Engineer: The target is vitellogenin-1 (vit-1) from Caenorhabditis elegans: SVCKVQKNQIRTFDDVLYNTPLTTCYSLIAKDCSEEPTFAVLSKKTEKNSEEMIIKVIRGEQEIVAQLQNEEIRVKVDGKKILSEDYSAHQIERLGESDIVIELPEGEVRFDGYTIKTQLPSYSRKNQLCGLCGNNDDESTNEFYTSDNTETKDIEEFHRSYLLKNEECE

The starting antibody Fv is: VH: EVQLVQSGAEVKKPGSSVKVSCKASGGTFSNYGISWVRQAPGQGLEWMGVIIPIFGTANYAQKFQGRVTITADESTSTAYMELSSLRSEDTAVYYCARGKYRGSYFDYWGQGTLVTVSS VL: NFMLTQPHSVSESPGKTVTISCTRSSGSIASYYVQWYQQRPGSAPTTVIYEDNQRPSGVPDRFSGSIDSSSNSASLTISGLKTEDEADYYCQSYDSSTHWVVFGGGTKLTVL

Modelled complex:
């Protein structure tokens, strides 16, 4: 299963396509919402009217932040910039100047500054995933579940429930 | 131990199709990309494509676009490569290879399947 | 979009060291990881080096990989050559613009 975030749209793990006007505040894209969470993927826009994103991946006790700067992906692990020669030590693979893959416990996240692809096995974590990418339950219904697990058909309510708003972002 | 076991050798006539299977065992199937690589007699390795959704499902080398279809069945841990409109130049050993997500490197290879195209 | 050029053949005596080059025709060799595969006659390839200089489990430390940005090339170095090292060797890199895998033409190593 793959969730794709690009050009203000999300195609969920369950193949549901909808508009998601991401903001300069982080939104939860996909998370292991089991009793023992193993990862979370978050994203925000670099600027209000940009298609360029910043990705944050929380994996175990590590926080990985990546963004495109000057046509090149810049990666920080726990706030420290790392060079491509050190990527493999952090289970990160450089595919090109602007394209990386970050390993997850049972999947991966690919990011190039403009597109986020989160890939998980189809058998993994049914009904235990949460976020804007949905729950990976093989159903393509119009039903969305907010962060407090409330069913809604209101896409804005769905989006707001995963938004990490603060005073420094819009 | 991870193993990739491919279907047996095939002899085909020009203009027909072949479908080669690649069954994974001893490890996780769906977390990895399965690429297909061929090798004509006495020649080097030629990448044909991968089942990783760069465009949503699979990605193919331009040379094979329109003739190759790569699919996977997660319930059986099996990938398939179907090559149509066969020509004598398609005579080769066809390998499947596993790699992380898109086969940026391959950690395991199948044993190879010889496909002979002759009249 | 680019080619990886390898020598057609190299040969060396048992116990000696050989280096096989892999030169990228356009774009920087350093921008993408290079892998090396060994293929003995009649057998499937196996990985001997990944991510420029990493060895898979079970590959002896006499196999090493390196990158030379000034010549825009990668190298596979095999020290303490053994007759079992006689094989074809392929380098491989990646094209991010098309997301395609590119193999070098292959090098036949003969151990005399």
């Amino acid at each position: 299963s793959v969730c794709k975030v690009q050009k203000n749209q999300i195609r969920t793990f369950d193949d549901v396509l909808y508009n998601t006007p991401l903001t300069t505040c982080y939104s939860l894209i996909a998370k292991d919402c089991s009793e023992e969470p193993t990862f979370a993927v978050l994203s925000k826009k670099t600027e209000k009217n940009s298609e360029e994103m910043i990705i944050k991946v929380i994996r175990g006790e590590q926080e990985i932040v990546a963004q495109l700067q000057n046509e090149e992906i810049r990666v920080k692990v726990d706030g420290k910039k790392i060079l491509s020669e050190d990527y493999s030590a952090h289970q990160i693979e450089r595919l090109g100047e602007s394209d990386i893959v970050i390993e997850l416990p049972e999947g991966e996240v690919r990011f190039d500054g403009y597109t986020i692809k989160t890939q998980l096995p189809s058998y993994s974590r049914k009904n235990q995933l949460c976020g804007l990418c949905g729950n990976n339950d093989d159903e393509s219904t119009n039903e969305f579940y907010t962060s407090d697990n409330t069913e809604t058909k209101d896409i804005e309510e769905f989006h707001r429930s995963y938004l990490l708003k603060n005073e420094e972002c819009e | 131990e991870v193993q990739l076991v491919q279907s047996g050798a095939e002899v085909k006539k020009p203009g027909s199709s072949v479908k080669v299977s690649c069954k994974a065992s001893g490890g996780t199937f769906s977390n990895y990309g399965i690429s297909w690589v061929r090798q004509a007699p006495g020649q080097g390795l030629e990448w044909m494509g991968v089942i990783i959704p760069i465009f949503g499902t699979a990605n193919y080398a331009q040379k094979f676009q329109g003739r190759v279809t790569i699919t996977a069945d997660e319930s059986t841990s099996t990938a398939y490569m179907e090559l149509s409109s066969l020509r004598s130049e398609d005579t080769a050993v066809y390998y499947c290879a596993r790699g992380k997500y898109r086969g940026s490197y391959f950690d395991y290879w199948g044993q190879g399947t010889l496909v002979t195209v002759s009249s | 979009n680019f080619m990886l050029t390898q020598p057609h053949s190299v040969s060396e005596s048992p116990g000696k060291t050989v280096t096989i080059s892999c030169t990228r025709s356009s774009g920087s060799i350093a921008s993408y990881y290079v892998q090396w595969y060994q293929q003995r006659p009649g057998s499937a390839p196996t990985t001997v080096i990944y991510e420029d200089n990493q060895r898979p489990s079970g590959v002896p430390d006499r196999f090493s990989g390196s990158i030379d940005s000034s010549s825009n090339s990668a190298s596979l170095t095999i020290s303490g050559l053994k007759t079992e090292d006689e094989a074809d060797y392929y380098c491989q890199s990646y094209d991010s613009s098309t997301h395609w895998v590119v193999f070098g033409g292959g090098t036949k190593l003969t151990v005399l």

Analyst: Every structure here, and every rise, fall or lack of change in binding, is a computational estimate rather than a measurement.

Engineer: Numbering sequentially along each chain, the first step is heavy Gly33→Ala/Lys100→Arg, in CDR-H1 and CDR-H3. Does it make the antibody a weaker binder?

Analyst: Neither old residue has assignable contacts, because the starting antibody has no reliable placement on the target. And no, predicted binding stays equally poor. An added methyl group and a different positive side chain leave the placement unresolved, so the start remains the parent sequence.

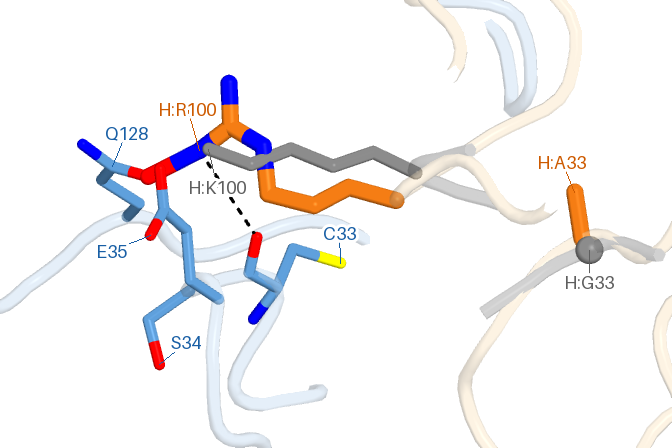
Heavy Gly33→Ala/Lys100→Arg near target Cys33, Ser34, Glu35 and Gln128, with the old binder overlaid on the new pose, old side chains gray, new ones orange and target residues blue. Only one of the repeated predictions is pictured each time, with dashes for its possible hydrogen bonds; some don't hold up in repeat predictions, and the text doesn't count them.

Engineer: What happens to binding with heavy Gly33→Ala/Ile54→Phe, which puts an aromatic ring in CDR-H2?

Analyst: It likely stays put. The larger hydrophobic side chain brings no dependable interface, and neither replacement is kept.

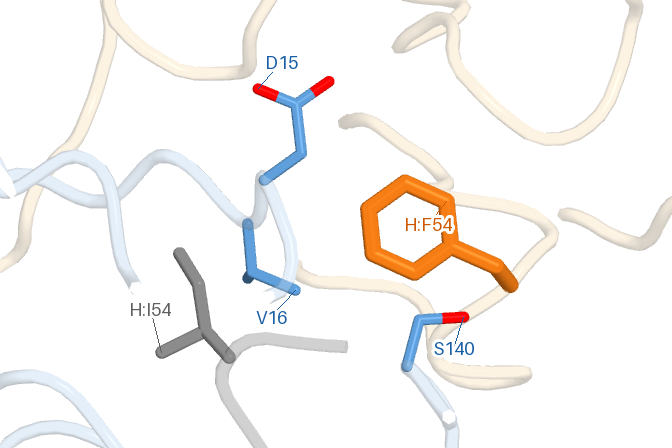
Heavy Ile54→Phe near target Asp15, Val16 and Ser140, with the old binder overlaid on the new pose.

Engineer: Is heavy Asn31→Tyr/Gly33→Ala, both in CDR-H1, a gain-of-affinity change?

Analyst: No, predicted affinity is just as poor. With an aromatic ring in place of the small amide, the antibody still finds no settled site. The parent sequence stands.

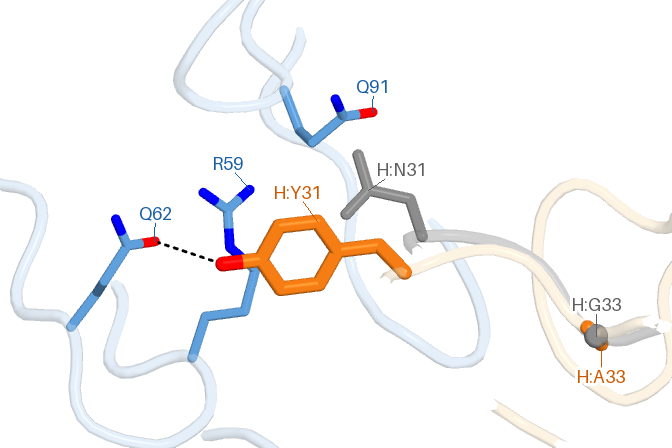
Heavy Asn31→Tyr/Gly33→Ala near target Arg59, Gln62 and Gln91, with the old binder overlaid on the new pose.

Engineer: True or false: compared with the parent sequence, heavy Asn31→Thr/Gly33→Ala changes binding very little.

Analyst: True, as modelled. Small, polar threonine does no better than tyrosine. There are still no trustworthy contacts to interpret, and the pair is dropped.

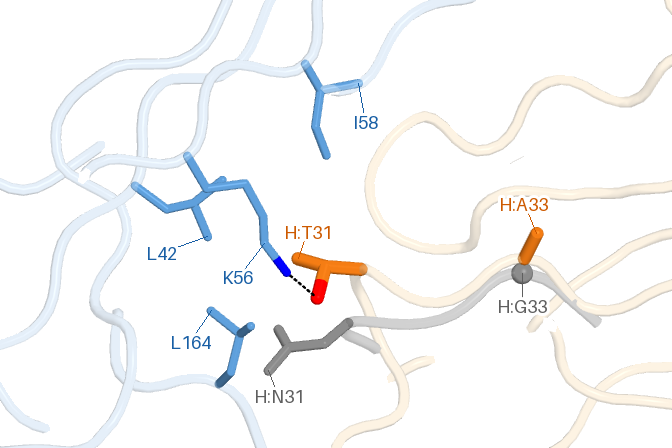
Heavy Asn31→Thr/Gly33→Ala near target Leu42, Lys56, Ile58 and Leu164, with the old binder overlaid on the new pose.

Engineer: Does heavy Thr57→Lys/light Tyr32→Asn, in CDR-H2 and CDR-L1, weaken binding?

Analyst: The old residues again have no defined partners. No, predicted binding is far stronger, and this becomes the parent sequence. The antibody now has a credible placement, with heavy Lys57 grazing target Glu36 and Pro37, and light Asn32 grazing target Lys80. Lysine may complement the acidic glutamate, and removing the tyrosine ring may make room near the target lysine. Such faint contacts hardly explain so large a gain, though, and neither replacement can be credited alone.

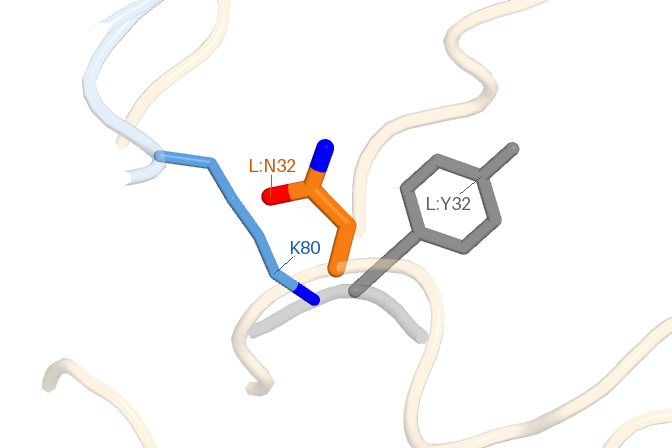
Light Tyr32→Asn near target Lys80, with the old binder overlaid on the new pose.

Engineer: What happens to binding in the heavy Ile52→Gly variant?

Analyst: This CDR-H2 isoleucine rests against target Ile58, and without it binding likely goes down. Glycine makes no lasting contact. Elsewhere, heavy Asn31 loses its backbone hydrogen bond to target Lys56, and heavy Thr28 trades target Asn166 for the backbone of target Lys165. New contacts from heavy Val2 and Ser30 apparently cannot make up for the lost hydrophobic packing. Isoleucine stays.

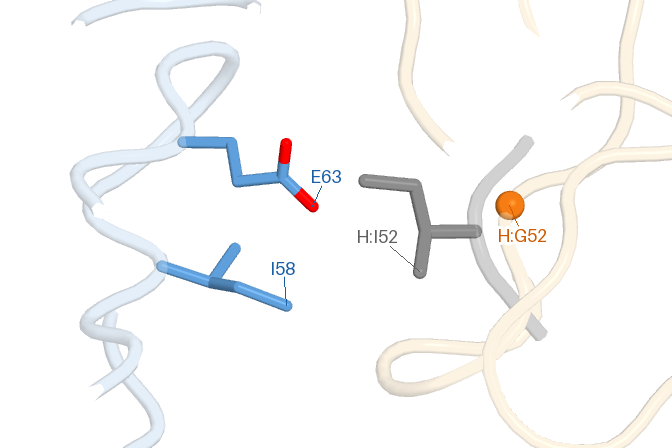
Heavy Ile52→Gly with target Ile58 and Glu63.

Engineer: Is heavy Asn31→Met a gain-of-affinity replacement?

Analyst: The asparagine lies against target Leu164, and its backbone hydrogen-bonds to target Lys56. No, predicted affinity falls sharply, and the antibody no longer settles in a reliable position. Asparagine's polar side chain may help shape the loop, but the contacts do not explain a loss this large. The parent sequence is unchanged.

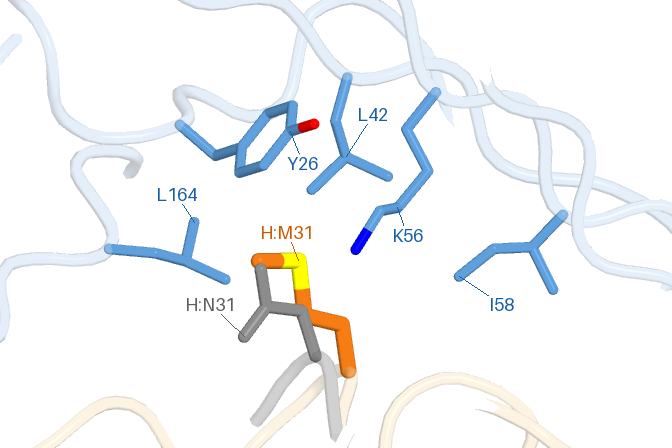
Heavy Asn31→Met with target Tyr26, Leu42, Lys56, Ile58 and Leu164.

Engineer: True or false: heavy Gly33→Thr/heavy Lys57→Thr/light Asn32→Tyr makes little difference.

Analyst: Heavy Gly33 has no stable target contact, while heavy Lys57 brushes target Glu36 and Pro37, and light Asn32 brushes target Lys80. False; predicted binding deteriorates greatly, and the defined interface disappears. Undoing both earlier replacements is the likely cause, although threonine at heavy 33 could contribute. None of these is kept.

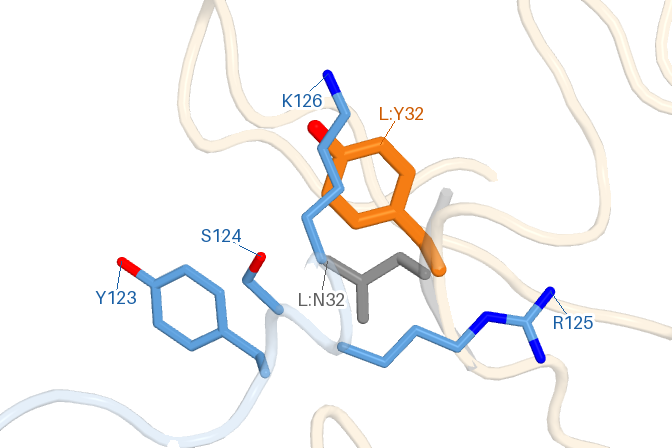
Light Asn32→Tyr near target Tyr123, Ser124, Arg125 and Lys126, with the old binder overlaid on the new pose.

Engineer: At those same positions, does heavy Gly33→Ala/heavy Lys57→Arg/light Asn32→Tyr make a weaker binder?

Analyst: Yes, far weaker by prediction, with no dependable placement, so the parent sequence holds. Arginine preserves the positive charge at heavy 57, so that charge is evidently not enough in this combination. The returning light Tyr32 is a plausible cause, but its effect is not isolated.

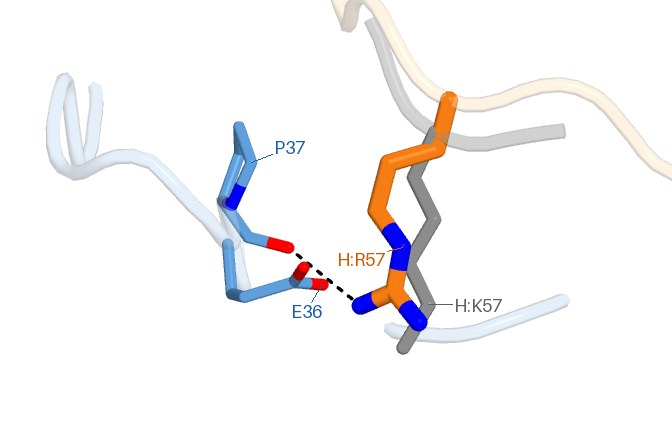
Heavy Lys57→Arg with target Glu36 and Pro37.

Engineer: What happens to binding with heavy Gly33→Ala alone?

Analyst: The glycine has no regular partner on the target. Binding likely goes up, and alanine joins the parent sequence. It makes no lasting contact either, but heavy Tyr32 gains a hydrogen bond to target Glu168 while heavy Thr28 loses one to target Asn166. Alanine may restrict a flexible CDR-H1. It never rescued the starting antibody, so its benefit seems to require an established interface. The preceding step's loss now points toward heavy Arg57, light Tyr32 or both.

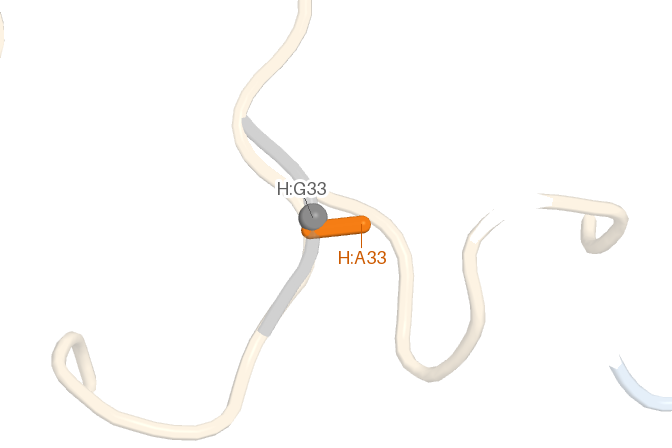
Heavy Gly33→Ala, with no target residue close enough to be drawn.

Engineer: Is heavy Thr28→Ile, in CDR-H1, a gain-of-affinity replacement?

Analyst: The threonine sits against target Asn166. No, it reduces predicted affinity and is dropped. Isoleucine spreads across target Leu164, Lys165 and Asn166, and heavy Lys100 gains a salt bridge to target Glu168. However, heavy Ser30 leaves target Leu164, heavy Tyr32 switches from target Glu168 to Glu167, and heavy Asn31 bonds to target Lys56 through its side chain instead of its backbone. The extra packing may come at the price of displacing the loop.

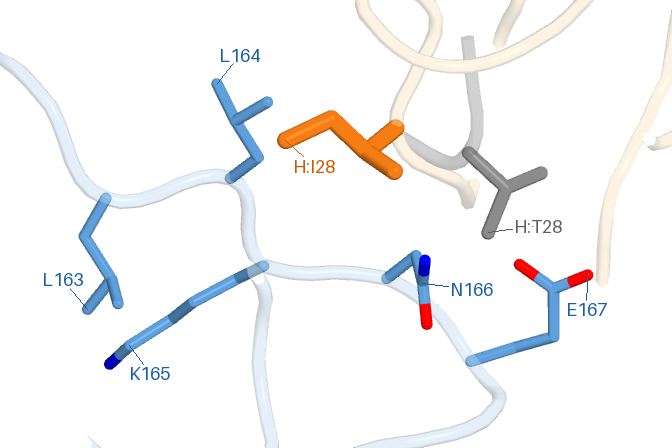
Heavy Thr28→Ile with target Leu163 through Glu167.

Engineer: True or false: heavy Tyr32→Lys/heavy Gly103→Tyr/light Thr98→His changes binding very little.

Analyst: Heavy Tyr32 hydrogen-bonds to target Glu168, heavy Gly103 in CDR-H3 skims target Asp78, and light Thr98 in CDR-L3 skims target Glu61. False; modelled binding deteriorates severely, and the parent sequence stays. Heavy Lys32 and light His98 hold no target contact, and heavy Tyr103 only grazes target Glu61 and Asp78. Heavy Asn59 and Arg102 both lose hold of target Glu61. These losses seem to outweigh gains that include a salt bridge from heavy Lys57 to target Glu36, but no single replacement can be blamed.

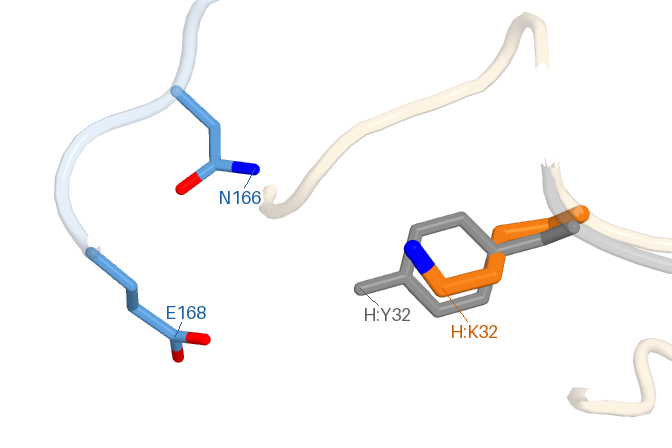
Heavy Tyr32→Lys with target Asn166 and Glu168.

Engineer: Does heavy Thr28→Pro/Gly99→Ser/Ser104→Thr weaken binding?

Analyst: Heavy Thr28 touches target Asn166; in CDR-H3, heavy Gly99 has no steady partner and heavy Ser104 just reaches target Asp78. No, predicted binding is stronger, and all three enter the parent sequence. Heavy Pro28 lies against target Asn166 and Glu168, heavy Thr104 meets target Gly79, and heavy Ser99 still lacks a partner. The heavy Gly27 backbone gains a hydrogen bond to target Glu167, while heavy Tyr32 loses its bond to target Glu168. Proline may fix the loop in a shape that isoleucine does not, and threonine's methyl may improve packing, but their contributions cannot be separated.

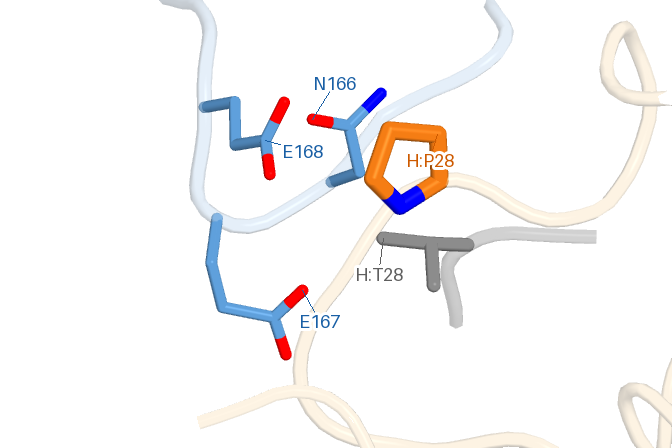
Heavy Thr28→Pro with target Asn166, Glu167 and Glu168.

Engineer: What happens to binding with heavy Asn31→Trp/Phe55→Tyr/Thr104→Gln?

Analyst: Heavy Asn31 contacts target Lys56 and Leu164, and heavy Thr104 contacts target Gly79. Heavy Phe55, in CDR-H2, nestles among target Pro37, Thr38, Phe39 and Ile58, its backbone bonded to target Lys31. Binding likely goes down, so these replacements are dropped.

Heavy Tyr55 keeps those contacts and adds hydrogen bonds to the backbones of target Pro37 and Gly60. Heavy Trp31 covers target Tyr26, Lys56, Leu164 and Asn166 but lacks asparagine's backbone bond, and heavy Gln104 merely brushes target Asp78. Backbone bonds from heavy Gly27 to target Glu167 and light Ala30 to target Lys80 vanish, and heavy Glu1 approaches the like-charged target Glu167. The larger side chains may together shift how the antibody sits.

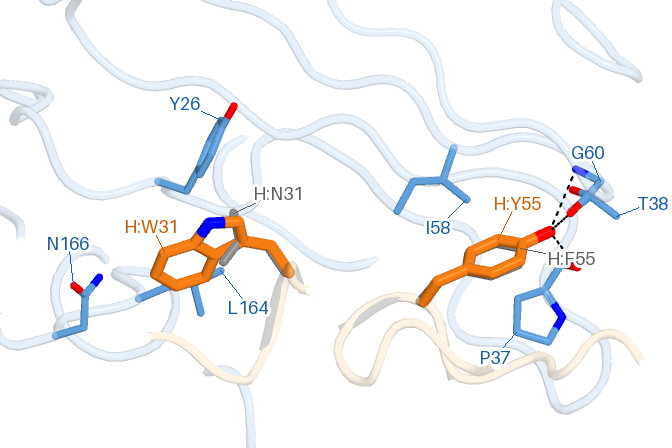
Heavy Asn31→Trp/Phe55→Tyr with target Tyr26, Pro37, Thr38, Ile58, Gly60, Leu164 and Asn166.

Engineer: Which design is best overall?

Analyst: The one carrying heavy Thr28→Pro/Gly33→Ala/Thr57→Lys/Gly99→Ser/Ser104→Thr and light Tyr32→Asn. It has a confidently modelled interface and far better predicted binding than the start: VH: EVQLVQSGAEVKKPGSSVKVSCKASGGPFSNYAISWVRQAPGQGLEWMGVIIPIFGKANYAQKFQGRVTITADESTSTAYMELSSLRSEDTAVYYCARSKYRGTYFDYWGQGTLVTVSS VL: NFMLTQPHSVSESPGKTVTISCTRSSGSIASNYVQWYQQRPGSAPTTVIYEDNQRPSGVPDRFSGSIDSSSNSASLTISGLKTEDEADYYCQSYDSSTHWVVFGGGTKLTVL

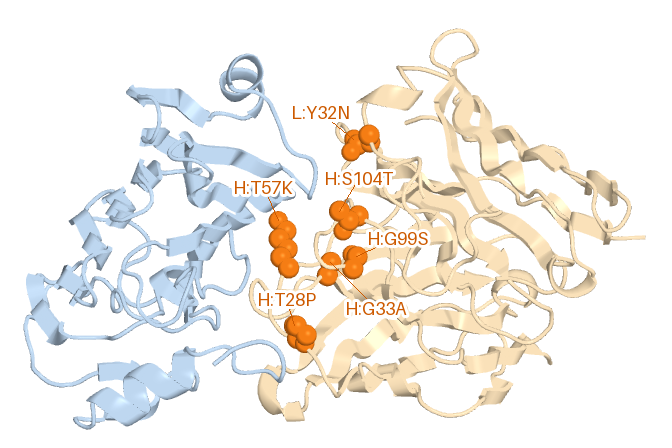
The whole final complex, with the target pale blue, the binder pale orange and side chains that differ from the start as orange spheres.

Engineer: What does this target want from a binder?

Analyst: The predictions favor a hydrophobic CDR-H2, with heavy Ile52 and Phe55 around target Ile58, and heavy Ile54 against target Leu28, Leu42 and Leu164. Beside them, heavy Lys57 forms a salt bridge with target Glu36.

In CDR-H3, they favor aromatic heavy Tyr101 against target Glu63, Val65 and Gly79, heavy Arg102 hydrogen-bonding to target Glu61 and Glu63, and small heavy Gly103 and Thr104 at target Asp78 and Gly79. Light Tyr94 also bonds to target Asp78, while the light Ala30 and Ser31 backbones hold target Lys80. In CDR-H1, they favor compact heavy Pro28 and Asn31 along target Leu164 to Glu168, with heavy Ala33 helping indirectly.

They disfavor glycine at heavy 52, methionine at heavy 31 and isoleucine at heavy 28. Tyrosine at light 32 and bulkier residues at heavy 103 or 104 are suspect, though judged only in combinations. Added contacts do not ensure better predicted binding when they disturb the ones already there.